# Tuning a nanobody against a winged helix-turn-helix protein

The starting design was a nanobody of 120 residues, modelled against a winged helix-turn-helix domain-containing protein from Acidobacteriota. The target sequence may represent just one domain of that protein.

Target: MDAMATVEEIGTAAGIVWRFLRAEGPATLTSTERSVSLPRSLVSMALGWLAREGKLVVEIGERSVHYSVTD

Starting nanobody: QVKLQQSGGGLVQPGGSLRLSCAASESISSAIALGWYRQAPGNQRELVATILISGNTYYADSVKGRFTISRDNAKNTVYLQMNNLEPGDTAVYYCNLLLDKGPPGFVQYWGQGTQVTVSS

Co-folded model of the target and the binder:
């Protein structure tokens, strides 16, 4: 288990993930974490941040879940 | 353009140690994240360790307690100290630098890769 992320770290990661998904989405969690080069746990919290802000779109497929953003 | 020059890999016996270095051509003090990734034949590149601007570190479960990431901002260098190496650590190791610059967002730089081989 990695160390707990700070609120500042999660917010920074949310901005990075938003910019990636805006440009390259939809994408899976694995593709997102690889593309932004941040730990999976931090990317997952960033997606939660975007969801709380109402900016996240989740598409549930048969084999995978894809994320994109609105704006 | 930031260039990342890696060094420190090689062949080592199980239980041995290596220290990887990754020197950047520009300051790393404002980097959002510095990381080490590895890729073994037939596998996708995986995260090994990350150090954030805050100093917080993250490690893959498979390396916790054995590997330590650190940074020296004065030398613009990130390190990976690898202790108690196992054959499963055999891979090409890449350093990564994540910056919030360039249009219109963040930019990444990757080192050239350093082979680490753990074999008797």
């Amino acid at each position: 288990m990695d160390a707990m992320a700070t609120v500042e770290e999660i917010g920074t990661a949310a901005g990075i993930v938003w910019r990636f998904l805006r440009a390259e989405g939809p994408a899976t969690l694995t593709s997102t974490e690889r593309s932004v080069s941040l730990p999976r746990s931090l990317v997952s919290m960033a997606l939660g941040w975007l969801a709380r802000e109402g900016k996240l779109v989740v598409e549930i497929g048969e084999r995978s879940v894809h994320y994109s953003v609105t704006d | 353009q930031v260039k990342l020059q890696q060094s420190g890999g090689g062949l080592v016996q199980p239980g041995g140690s290596l220290r990887l270095s990754c020197a950047a051509s520009e300051s790393i003090s404002s980097a959002i994240a510095l990381g080490w990734y590895r890729q073994a034949p037939g596998n996708q590149r995986e995260l090994v360790a990350t150090i954030l601007i805050s100093g917080n570190t993250y490690y893959a479960d498979s390396v916790k307690g054995r590997f330590t990431i650190s940074r020296d901002n004065a030398k613009n260098t990130v390190y990976l100290q690898m202790n108690n190496l196992e054959p499963g650590d055999t891979a090409v190791y890449y350093c990564n630098l994540l910056l919030d610059k360039g249009p219109p967002g963040f930019v990444q730089y990757w080192g050239q890769g350093t082979q680490v081989t753990v074999s008797s």

All structures and binding outcomes here were predicted by computer, not measured. Residues are numbered sequentially along each chain, without an antibody numbering scheme.

The nanobody met the target with both loops and framework. In CDR2, Leu52, Ser54 and Asn56 gathered around target Glu9, while Thr50 and Tyr58 joined framework Leu47 against target Pro39. Binder Tyr58, Tyr59 and Lys64 reached target Asp2. Ile32 of CDR1 lay on target Ile16.

In CDR3, Leu98 rested on target Leu38, Asp100 formed a salt bridge with target Arg19, and Phe106 covered target Ile16 and Phe20. Binder Tyr37, Gln44 and Gln108 hydrogen-bonded to the target stretch from Arg34 to Ser37. Each mutant was built on, and compared with, the best design so far, called the reference.

1. Versus the reference, Leu52 to Arg was predicted to bind worse. This CDR2 leucine had rested against target Glu9, and although arginine could in principle pair with that acid, the mutant could not be placed reliably on the target. The site may have been too confined or too hydrophobic for a long, charged side chain.

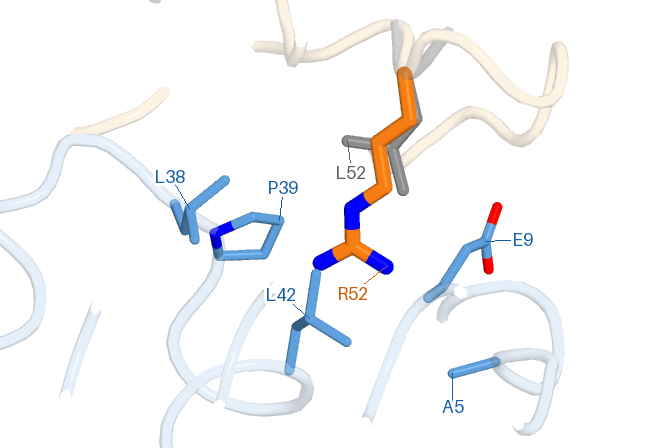
Leu52 to Arg, overlaid on the reference pose near target Glu9, Leu38 and Leu42, with the old side chain gray, the new one orange and target residues blue. Throughout, dashed lines are the polar contacts of just the one model drawn; only those that persist from model to model count as bonds in the text.

2. Engineered into the reference, Leu99 to Asp tightened predicted binding. Neither side chain at this CDR3 position kept a steady contact with the target, and the backbone of binder Tyr59 lost its hydrogen bond to target Asp2. The contacts did not explain the gain. This mutant became the reference.

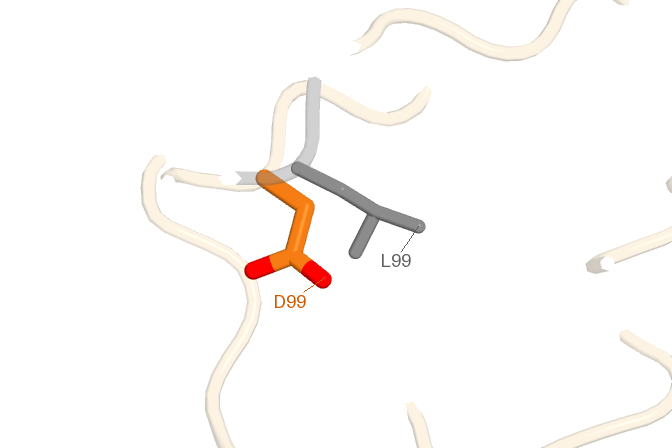
Leu99 to Asp, with no target residue close enough to draw.

3. Ser54 to Asp, compared with the reference, was predicted to reduce affinity sharply. The serine had hydrogen-bonded to target Glu9, whereas the mutant had no dependable binding pose. Replacing a hydrogen-bond donor with a negative charge beside a glutamate probably introduced repulsion.

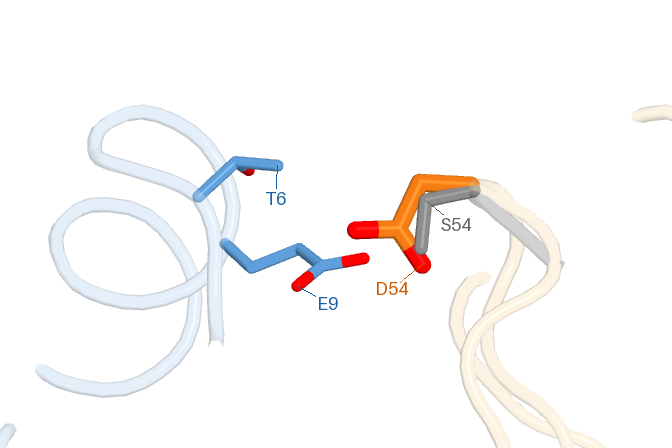
Ser54 to Asp, overlaid on the reference pose beside target Thr6 and Glu9.

4. The computed outcome of Tyr58 to Arg with Asn96 to Ser was a large loss in target engagement. In the reference, Tyr58 lay against target Ala3 and Pro39, while Asn96 only grazed target Ser37. No convincing complex emerged for the mutant. Losing the aromatic ring seemed the likelier cause, though the pair could not establish that.

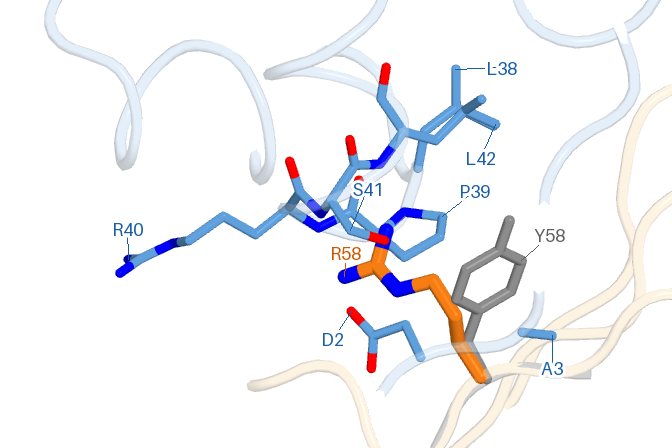
Tyr58 to Arg, overlaid on the reference pose near target Ala3, Pro39 and Arg40.

5. Ser29 to Phe with Asp100 to Pro likely disfavored complex formation, according to the prediction. Position 29 in CDR1 had no lasting contact before or after. Proline removed the salt bridge to target Arg19, and the backbone of binder Gly105 lost its hydrogen bond to the same arginine. Binder Phe106 traded contact with target Phe20 for Arg19, suggesting that CDR3 had shifted.

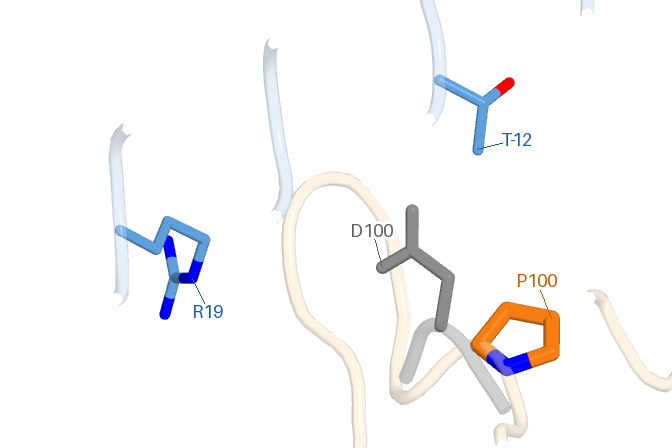
Asp100 to Pro, with target Thr12 and Arg19.

6. Carrying Pro103 to Ile, the modelled complex appeared less stable than the reference. The proline had only brushed target Arg19, and isoleucine made no consistent contact. So small a change at the interface explained little, but proline's rigid ring may have helped shape CDR3.

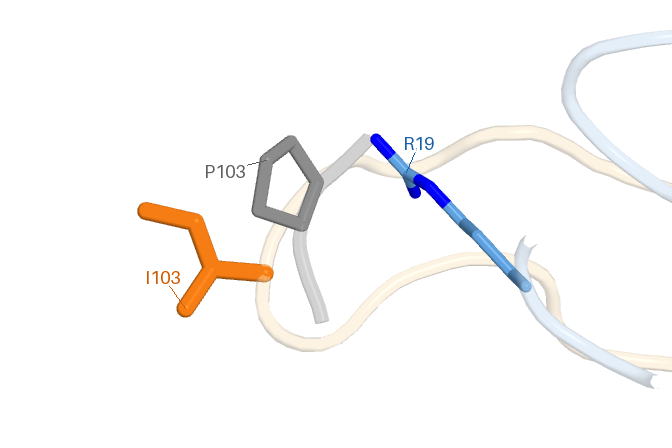
Pro103 to Ile, with target Arg19.

7. Versus the reference, Tyr58 to Met was predicted to bind far worse. The tyrosine had covered target Ala3 and Pro39, and with methionine the nanobody's placement became uncertain. This single mutation suggested that hydrophobicity alone was insufficient. A flat aromatic ring can stack against proline in a way that a flexible chain cannot.

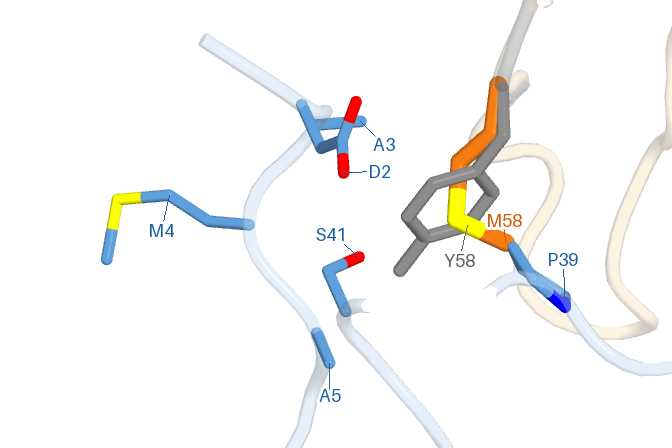
Tyr58 to Met, overlaid on the reference pose near target Ala3, Met4 and Pro39.

8. Introduced together, Tyr58 to Leu and Leu98 to Met greatly loosened predicted binding. The original residues had packed against neighboring parts of a target loop, Tyr58 on Pro39 and Leu98 on Leu38. Both replacements were hydrophobic, yet no trustworthy pose resulted. This fitted a need for the ring at position 58, although the methionine may also have contributed.

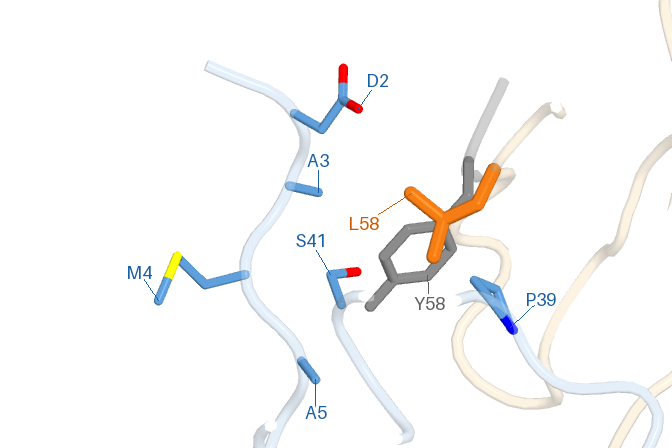
Tyr58 to Leu, with target Ala3, Met4 and Pro39.

9. Thr50 to Trp with Asp100 to Gln was predicted to reduce affinity steeply relative to the reference. Thr50 had sat against target Pro39 and Asp100 had paired with target Arg19, but the mutant's contacts could not be assigned with confidence. Crowding by the much larger tryptophan, loss of the charge, or both could have been responsible.

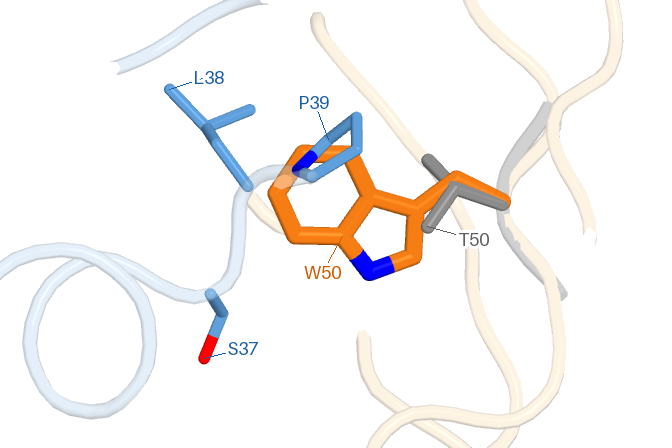
Thr50 to Trp, overlaid on the reference pose beside target Ser37, Leu38 and Pro39.

10. For Asp100 to Asn, the predicted outcome was a large loss of engagement. Asparagine resembles aspartate in shape but lacks its charge, and it held no steady contact in place of the salt bridge to target Arg19. Binder Gly105 also lost its backbone bond to that arginine, and binder Phe106 came off target Phe20. In this reference, the charge pair seemed to support neighboring CDR3 contacts.

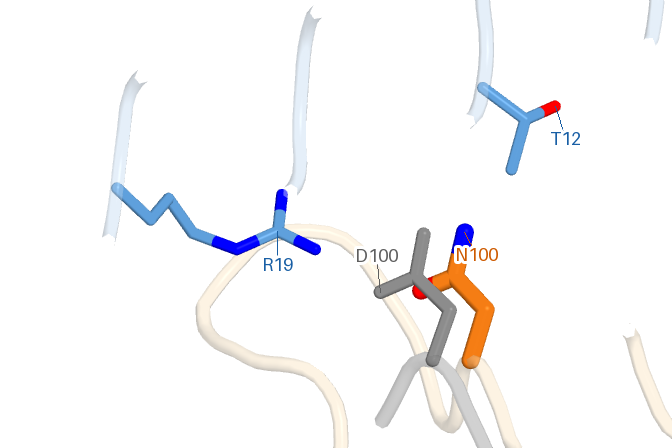
Asp100 to Asn, with target Thr12 and Arg19.

11. Tyr58 to Arg with Gly102 to Met was expected to disfavor complex formation strongly. Gly102 had made only glancing contact with target Arg19, while Tyr58 had packed against target Ala3 and Pro39. As with the earlier replacements of this tyrosine, no reliable pose was found. That pattern implicated position 58 without clearing the glycine mutation.

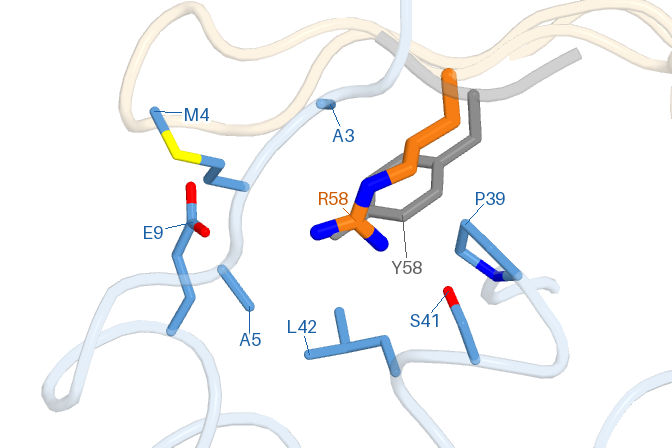
Tyr58 to Arg, with target Ala3, Glu9 and Pro39.

12. With Thr57 to Trp and Gln108 to Leu, the computed complex appeared less stable than the reference. Thr57 had scarcely reached target Ala3, and tryptophan leaned on target Asp2. Leucine touched target Ser37 but could not reproduce the glutamine's hydrogen bonds to that residue and the Ser35 backbone. Binder Asn96 gained a bond to target Ser37, while binder Gly105 lost its bond to target Arg19. The new contacts apparently did not repay those lost.

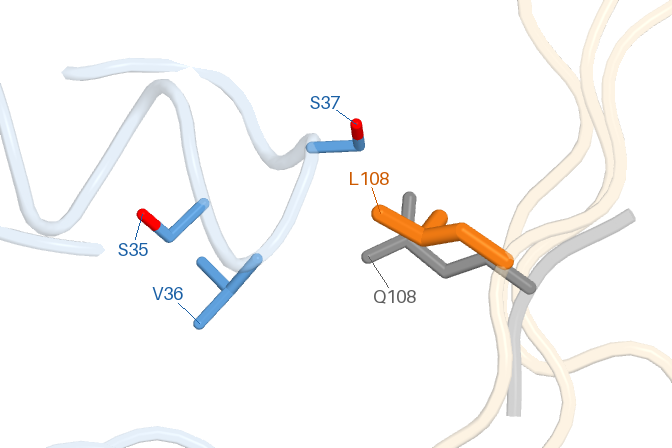
Gln108 to Leu, with target Ser35, Val36 and Ser37.

13. Against the reference, Ser54 to Ala with Gly102 to Asn was predicted to bind worse. Alanine lacked the hydroxyl that had bonded to target Glu9 and merely skimmed it. Asn102 lost the glycine's faint contact with target Arg19. The missing hydrogen bond was a plausible cause, as was reduced backbone freedom in CDR3.

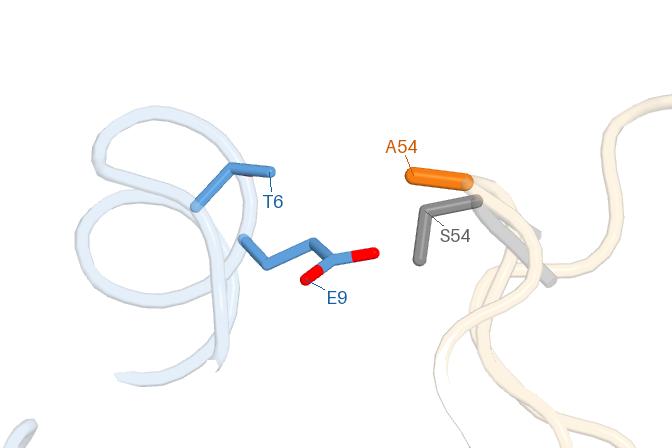
Ser54 to Ala, with target Thr6 and Glu9.

14. Built into the reference, Ile32 to Val and Asn56 to Arg roughly preserved predicted binding. Valine kept contact with target Thr12 and added Ile16. Arginine retained the bond to the target's Met4 backbone, extended its packing from Ala3 through Ala5, and replaced a hydrogen bond to Glu9 with a salt bridge. The richer contacts brought no clear benefit, and neither mutation was kept.

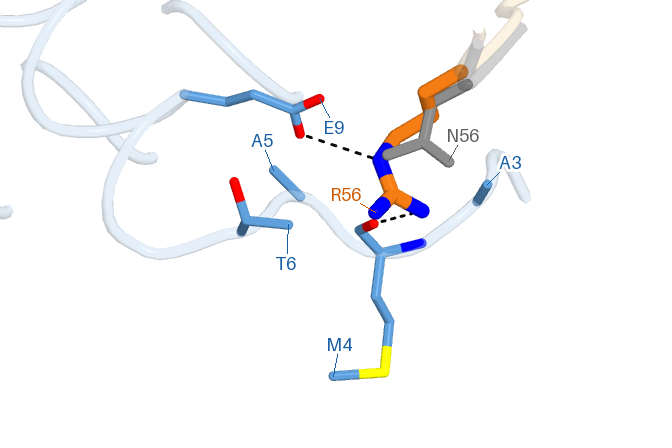
Asn56 to Arg, with target Ala3, Met4, Ala5 and Glu9.

15. Pro104 to Leu with Phe106 to Tyr, compared with the reference, was predicted to enhance affinity. Position 104 remained at the fringe of target Arg19. Tyrosine kept an aromatic ring on target Ile16 and Phe20 but dropped a contact with Val36. In CDR2, Ile53 gained packing and Ser54 a backbone hydrogen bond with target Glu9, while Asn56 gave up its bond there and settled against target Met4. Neither mutation could be credited alone, and both entered the new reference.

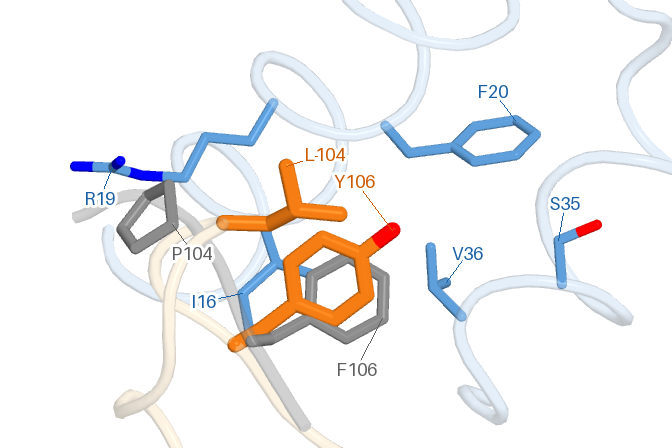
Phe106 to Tyr and Pro104 to Leu, with target Ile16, Arg19, Phe20 and Val36.

16. The modelled outcome of Ile32 to Leu with Lys101 to Arg was improved engagement. Ile32 had packed only against target Thr12 in the reference, whereas leucine also reached Glu9, Ala13 and Leu38. Position 101 made no persistent contact with either side chain. Leucine, which branches farther from the backbone, probably filled the space better, though it was not tested alone. Both mutations were carried forward.

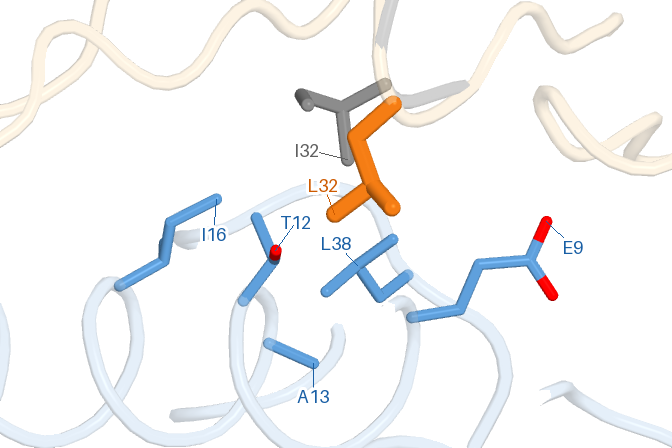
Ile32 to Leu, with target Glu9, Thr12, Ala13 and Leu38.

17. Leu52 to Met with Asp100 to Ser likely disfavored complex formation in the model. Methionine kept target Glu9 and Leu42 but exchanged Ala5 for Leu38, and binder Leu32 lost its hold on target Glu9 and Leu38. Serine gave up the aspartate's salt bridge to target Arg19 and its packing on Thr12 and Ile16. Either mutation could have caused the decline, which came despite new hydrogen bonds from binder Asn56 and Tyr58 to target Glu9.

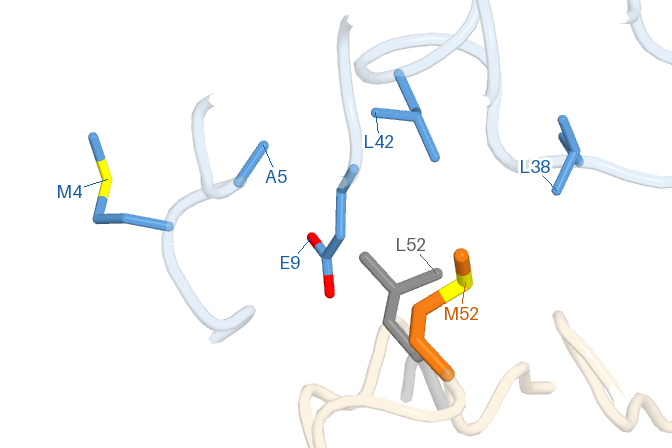
Leu52 to Met, with target Ala5, Glu9, Leu38 and Leu42.

18. Carrying Asp100 to Asn, the predicted complex appeared about as stable as the reference, which stayed unchanged. Asparagine remained against target Thr12 but lost Ile16 and the salt bridge to Arg19. Unlike in mutant 10, no other contacts disappeared. The mutations adopted in between may have made CDR3 less dependent on that charge.

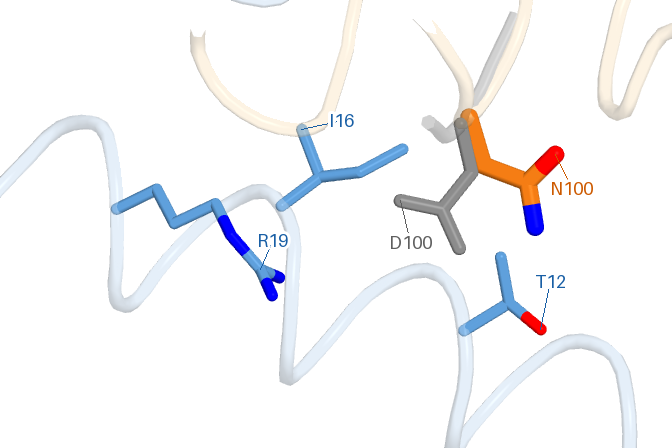
Asp100 to Asn, with target Thr12, Ile16 and Arg19.

The best design overall was mutant 16, which combined Ile32 to Leu, Leu99 to Asp, Lys101 to Arg, Pro104 to Leu and Phe106 to Tyr. It was predicted to bind far better than the starting nanobody, with moderate confidence in the modelled interface.

Final nanobody: QVKLQQSGGGLVQPGGSLRLSCAASESISSALALGWYRQAPGNQRELVATILISGNTYYADSVKGRFTISRDNAKNTVYLQMNNLEPGDTAVYYCNLLDDRGPLGYVQYWGQGTQVTVSS

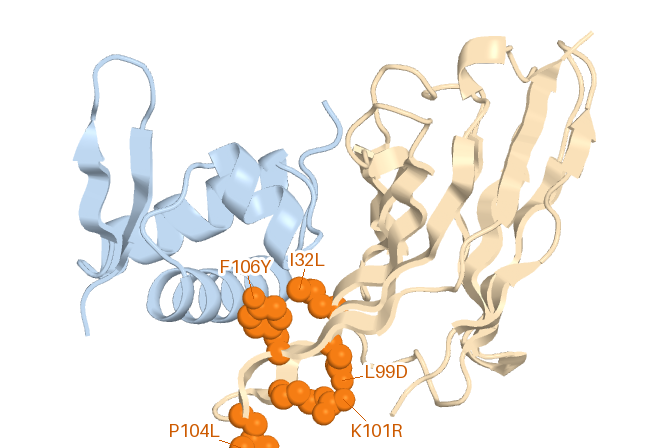
The whole final complex, with the target pale blue, the binder pale orange and side chains that differ from the start as orange spheres.

For a binder to this target, the predictions most consistently favored tyrosine at position 58, against target Ala3 and Pro39. Every mutant that replaced it fared far worse. They also favored leucine at 52 and a small hydrogen-bond donor, serine, at 54 beside target Glu9. Paired mutations gave more tentative support to leucine at 32 near target Thr12 and Leu38, a compact residue at 50, an aromatic ring at 106 over target Ile16 and Phe20, and glutamine at 108 to bond with target Ser35 and Ser37.

In CDR3, the predictions preferred Asp99 to leucine and Pro103 to isoleucine, despite little direct contact. Aspartate was the safest choice at 100, opposite target Arg19, although the need for its charge depended on the surrounding design. The changes they argued against were an acid at 54, arginine at 52, a nonaromatic residue at 58 and, less certainly, added bulk at 50 or a hydrophobic residue at 108.